User: The target is a bacterial antitoxin Xre/MbcA/ParS-like toxin-binding domain-containing protein, possibly just one domain of it, and the design is a 77-residue minibinder.

Target: MSTLTEILSTDKIPAGEVSVFIKEIIQNTGVTEKTLAQAIGMSESQLHRMISKKSGNYRKHTVRPLERIAILVEEARKTLTAKGAKKWLNTPNPYLHDVAPILCLRSDKELEKVLSILASIKYGFPA

Starting design: MTEEEMKEEFFKRAKERYPNVDDEILRKMAEKLLEELKDMVPPDIRNASEVALKYMLVVFLVHSPGKKFLEKEEEKQ

How does the design sit?

Reply: It uses two main patches. On binder helix 2, D39 and M40 hydrogen bond to target T81, M40 rests against G84, K87 and W88, and E36 forms a salt bridge with K87. Just beyond, P42 and I45 cover target T79 to T81.

On binder helix 4, M56 lies among target Y95, I117, S120, I121 and A127, while L57 meets I121 and F60 meets W88, T91 and N93. Y55, V59, H63 and S64 line the target loop around P94, and binder V51 and A52 reach the target's C-terminal tail. Residue numbers above 77 always belong to the target.

All structures and outcomes here are computed, not measured, and may be mistaken.

User: What does E16K/M56T do in the first round?

Reply: Predicted affinity is far higher, so both mutations carry forward. Position 16 has no lasting target contact before or after. T56 gives up most of methionine's nonpolar contacts, keeps I121 and hydrogen bonds to target S120, while binder V51 gains F125. A short side chain with a hydroxyl plausibly suits this partly polar spot, though the two mutations are not tested separately.

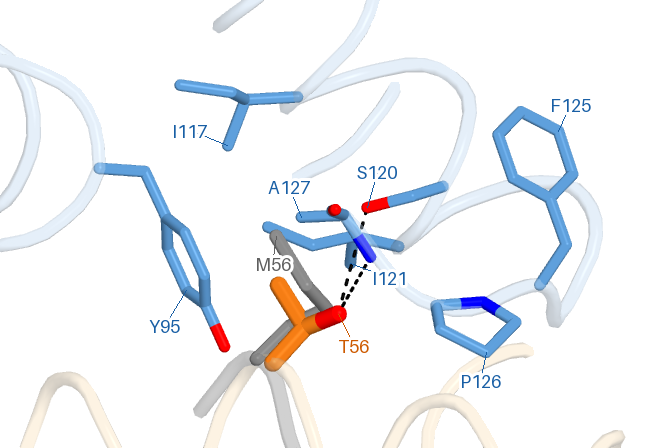
M56T near target Y95, S120 and I121, with the old side chain gray, the new one orange and target residues blue. The close-ups each come from a single predicted structure, whose polar contacts are dashed; a bond that most other predictions lack is treated as absent in the text.

User: And P42S/I45L/F60W?

Reply: It ranks worse than the best design so far and, like any losing variant, is discarded. S42 and L45 only graze the target, where proline and isoleucine sit snugly. W60 keeps phenylalanine's partners and adds K87, but binder M40 loses W88 and S49 loses G124. The larger ring may displace M40.

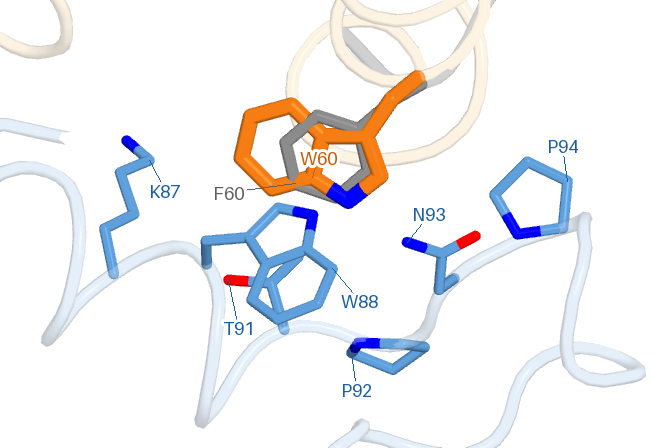
F60W beside target K87, W88, T91 and N93.

User: What about F60I/H63Y/S64A?

Reply: The design scores far below the best so far. It has no reliable pose, so the new contacts are unknown. The mutations remove the ring against target W88, the histidine that hydrogen bonds to D98 and the hydroxyl that bonds to the P92 backbone. Any of these could matter.

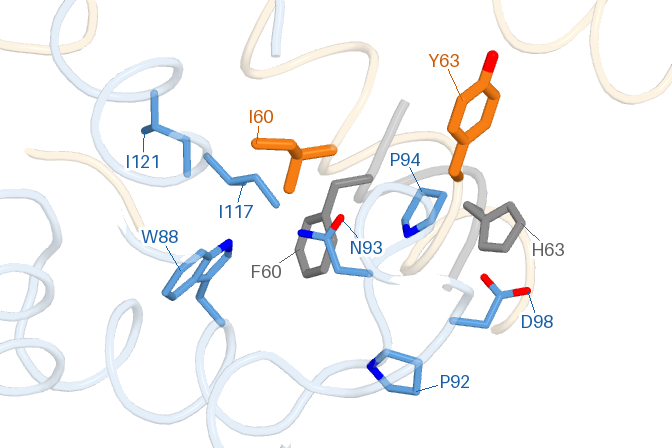
F60I and H63Y with target W88, P94 and D98.

User: How does M40V/A52N/T56L fare?

Reply: It is predicted to bind far worse, and the binder's placement is uncertain. Valine lacks the reach of M40 toward target W88, asparagine brings a larger polar group to alanine's spot by I121 and G124, and leucine cannot hydrogen bond to S120. These explanations remain guesses.

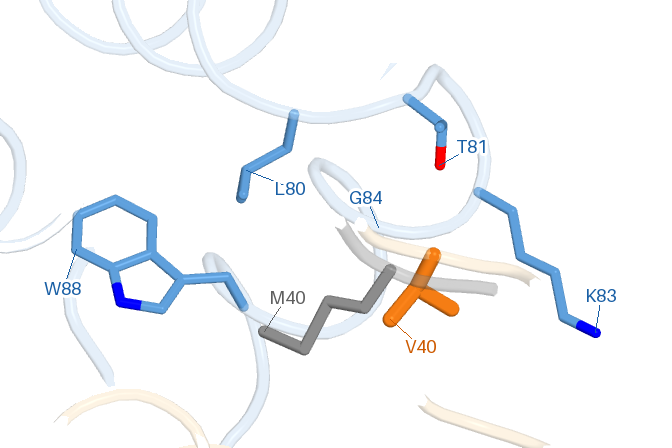
M40V near target T81, G84 and W88.

User: What happens with D39E/I45V/P65L?

Reply: The modelled interaction gets stronger, and all three are kept. E39 retains aspartate's backbone bond to target T81 and its salt bridge with K83, and its longer chain also lies against K83. L65 settles against K87, which proline only brushes. V45 keeps I121 but lets go of T79. Covering the lysines' nonpolar stems may be what helps.

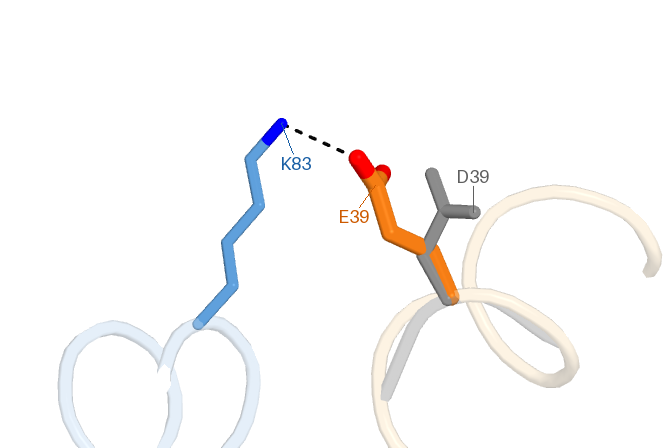
D39E next to target K83.

User: Next is S49L/A52G/Y55K.

Reply: Predicted affinity is lower. L49 loses serine's hydrogen bond to the target G124 backbone, G52 loses alanine's contact with I121 and G124, and K55 only skims Y95, without the earlier backbone bond. Binder T56 and V59 gain contacts at Y95 and P94, but V51 leaves P126 and M40 leaves K87. The hold on the tail appears to loosen.

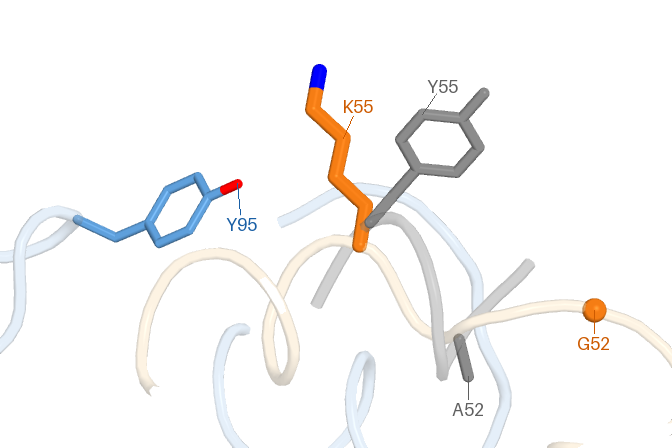
A52G and Y55K with target Y95, the old binder overlaid on the new pose.

User: What comes of E39G/A52R/F60Y?

Reply: That combination ranks far worse. G39 keeps the backbone bond to target T81 but has no side chain to pair with K83. R52 loses I121, and Y60 loses N93. Binder M40 also comes away from K87 and W88, and V45 from I121, suggesting that both patches suffer.

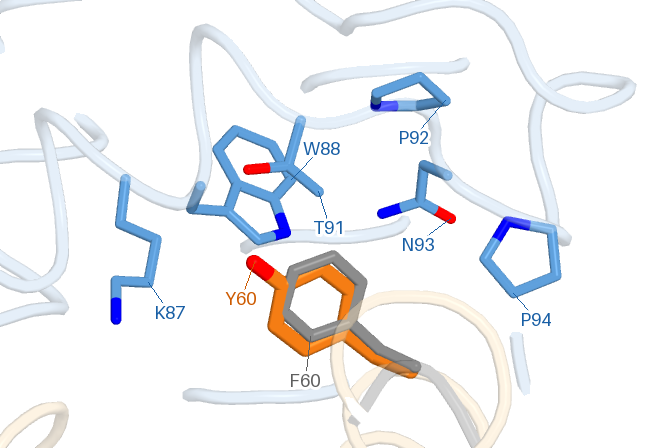
F60Y among target W88, T91 and N93.

User: And V41A/D44E?

Reply: The binder is predicted to bind worse. Position 41 hardly meets target L80 and T81 with either side chain, and position 44 makes no persistent contact, so direct contacts explain little. Binder M40 loses K87 and P42 loses T81, so the effect may come through the shape of this loop.

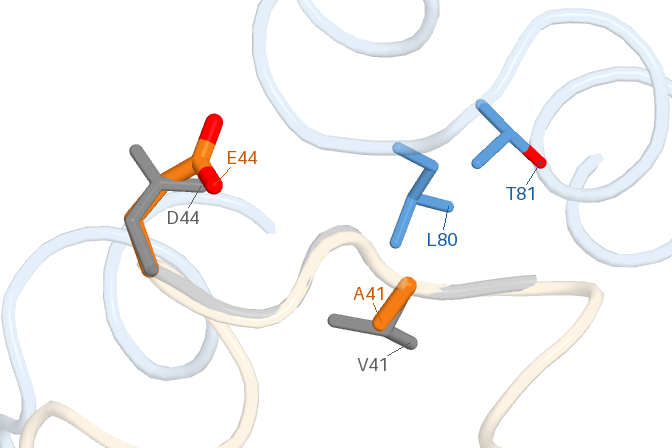
V41A and D44E with target L80 and T81.

User: What does P42L/L57F give?

Reply: It scores below the best design so far. L42 extends proline's contacts to target K78 and T79, with a backbone hydrogen bond to T79, and F57 adds L80 to I121. Binder V45 trades I121 for T79 and S49 bonds to the K122 backbone, but E39 lies less closely on K83 and V51 loses P126. The added bulk may shift the binder off a better fit.

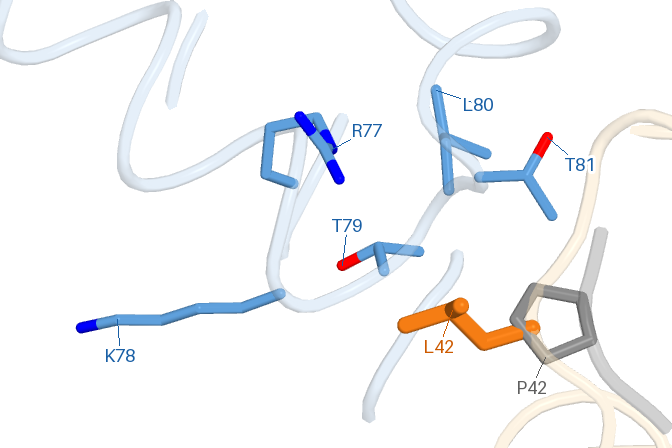
P42L along target K78, T79, L80 and T81.

User: How about E36H/V51F/A52V?

Reply: The modelled interaction gets much weaker. H36 lacks glutamate's negative charge and forfeits the salt bridge with target K87. F51 meets P126 just as valine does, and V52 trades I121 for F125. The lost charge pair and the changed fit at I121 are both plausible causes.

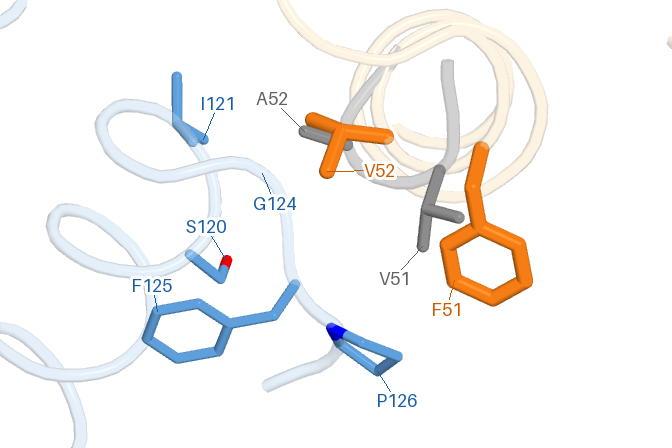
A52V and V51F by target I121, G124, F125 and P126.

User: What about pairing V41A/P42L?

Reply: Predicted affinity falls a long way. A41 remains at the fringe of the interface, L42 adds target T79, and binder M40 loses K87. Binder V45, V51 and T56 gain contacts too, without rescuing the result. Each mutation has now lost in two combinations, hinting that the original valine and proline shape the loop well.

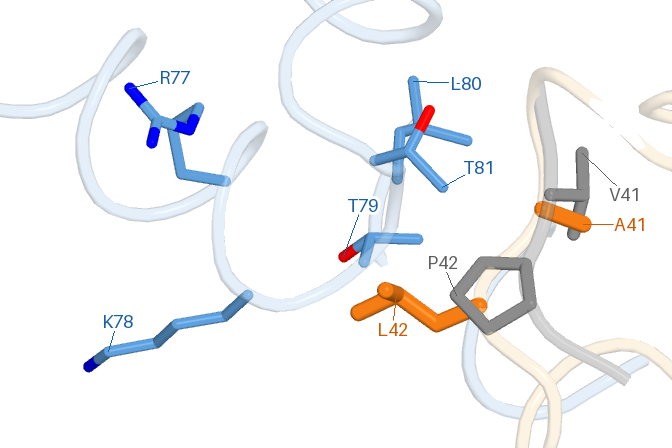
P42L and V41A beside target T79, L80 and T81.

User: And S49R/F60A?

Reply: It ranks far below the best design so far. R49 still touches target G124 but loses the hydrogen bond. A60 reaches only P94, abandoning W88, T91 and N93, and binder L57 loses I121. T56 gains a bond to the A127 backbone, but removing the ring probably leaves too large a gap.

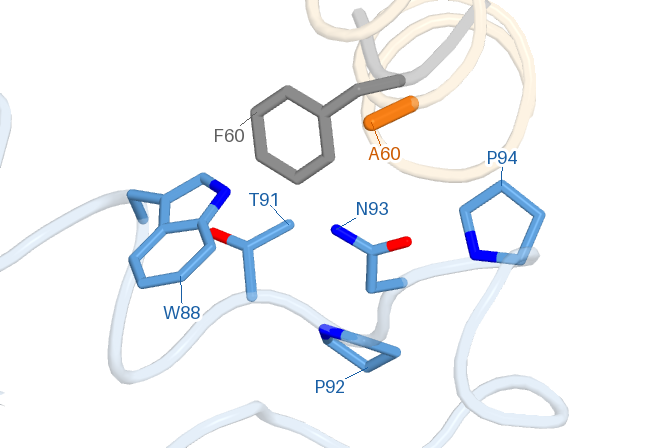
F60A with target W88, T91, N93 and P94.

User: What follows from M40F/L57V/S64N?

Reply: It is predicted to bind much worse, with no dependable pose to inspect. A rigid ring may not fit where flexible M40 lies along target G84, K87 and W88. Valine may fall short of I121, and asparagine may not reproduce serine's bond to P92.

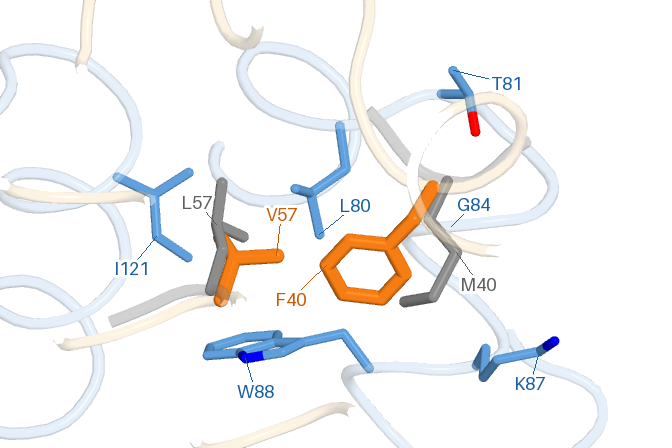
M40F and L57V with target G84, K87, W88 and I121.

User: How does V45W/A52S do?

Reply: This pair scores far below the best so far. W45 makes no lasting contact where valine touches target I121, perhaps because it is too large to fit. S52 stays against I121 and hydrogen bonds to its backbone, but loses G124. Binder M40 loses K87 as well.

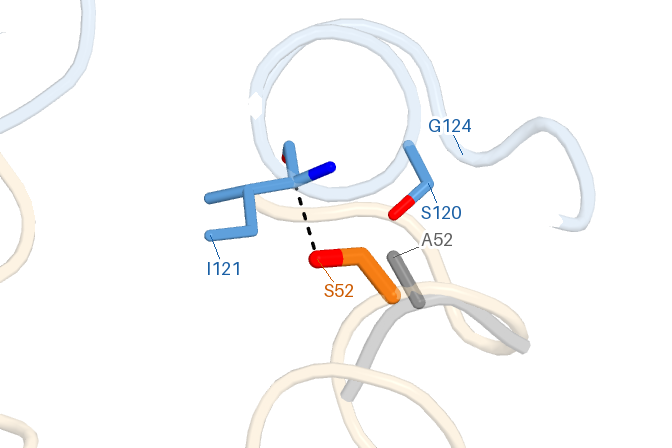
A52S near target S120, I121 and G124.

User: And A52S/T56D/V59F?

Reply: The modelled interaction is far weaker. S52 adds a bond to the target S120 backbone, D56 hydrogen bonds to Y95, S120 and the A127 backbone, and F59 covers P94 as well as Y95. These gains do not explain the outcome. D56 does lose I121, and burying its charge may cost more than the hydrogen bonds repay.

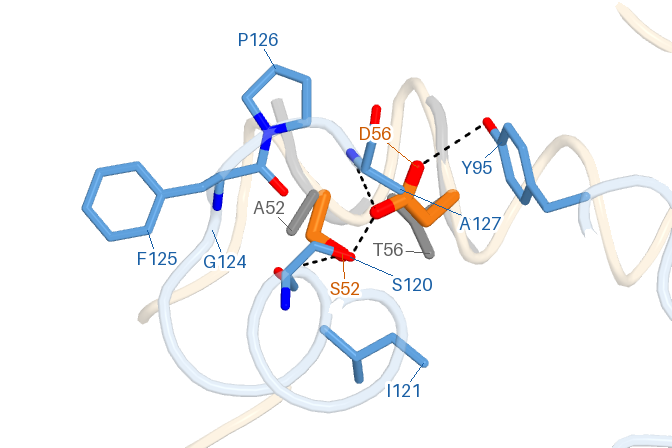
T56D and A52S among target Y95, S120, I121 and A127.

User: What does E3D/K54S/Y55V do?

Reply: It ranks better and becomes the best design so far. Position 3 stays clear of the target. S54 hydrogen bonds to the target S120 backbone, where lysine has no steady contact. V55 only grazes Y95 and loses the backbone bond, yet binder T56 now nestles against Y95 and S120, and V45 regains T79. V51 loses P126 and A52 loses G124, so a closer fit around S120 seems to outweigh some tail contact.

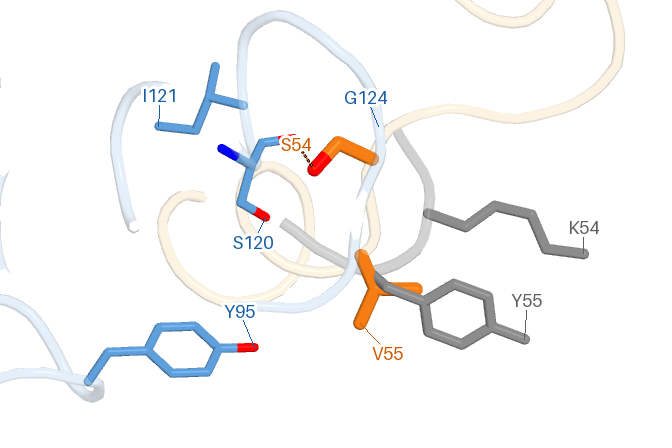
K54S and Y55V with target Y95 and S120, the old binder overlaid on the new pose.

User: What about E36D/V55Q/S64L?

Reply: Predicted affinity is much lower. D36 keeps the charge but loses the salt bridge with target K87, presumably because it is too short. Q55, like valine, scarcely reaches Y95. L64 exchanges the hydrogen bond to P92 for packing against T91, P92 and P94. Binder M40 loses W88, and T56 sits less closely against S120.

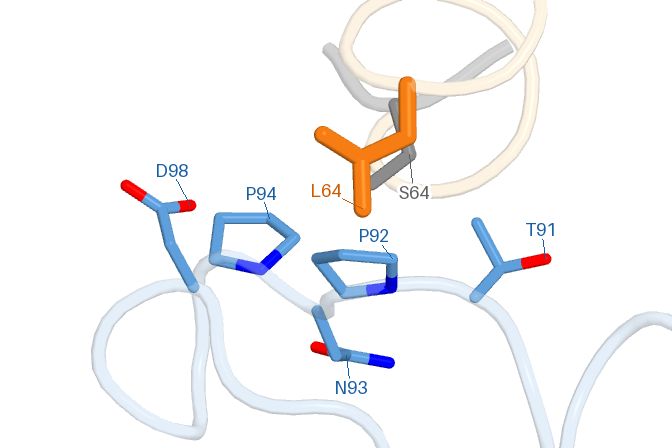
S64L by target T91, P92 and P94.

User: Which design is best overall?

Reply: The one carrying E3D/E16K/D39E/I45V/K54S/Y55V/M56T/P65L. It ranks far better than the start, and its interface is predicted with confidence.

Final design: MTDEEMKEEFFKRAKKRYPNVDDEILRKMAEKLLEELKEMVPPDVRNASEVALSVTLVVFLVHSLGKKFLEKEEEKQ

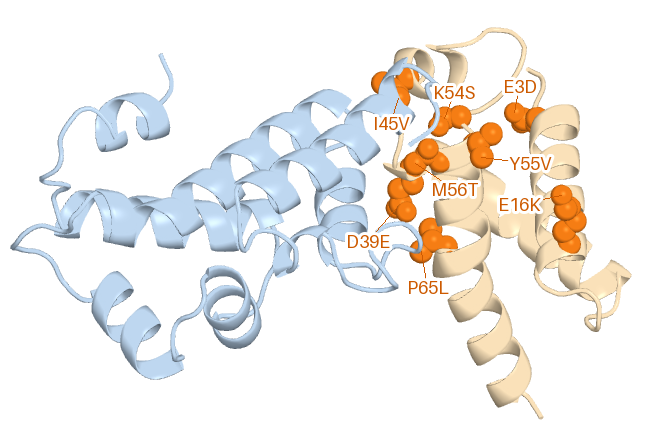
The final complex, with the target pale blue, the binder pale orange and side chains that differ from the start as orange spheres.

User: What does this target want from a binder?

Reply: At the first patch, the predictions favor glutamates at binder positions 36 and 39 to pair with target K87 and K83, and leucine at 65 against K87. They favor flexible M40, bonded through its backbone to T81 and reaching W88, followed by V41, P42 and a compact nonpolar residue at 45.

At the second patch, they favor small hydroxyl side chains: S54 and T56 for target S120, and S64 for the P92 backbone. Nonpolar contact comes from L57 on I121, F60 on W88 and T91, and V59 and H63 around P94. Every round that replaces F60 or A52 ranks worse, so both are best left alone.

The predictions argue against extra bulk at 42 and 45, a negative charge at 56, and shortening or neutralizing the glutamates. Added contacts alone do not reliably raise predicted affinity. Since every round changes several residues, these preferences are inferences from combinations.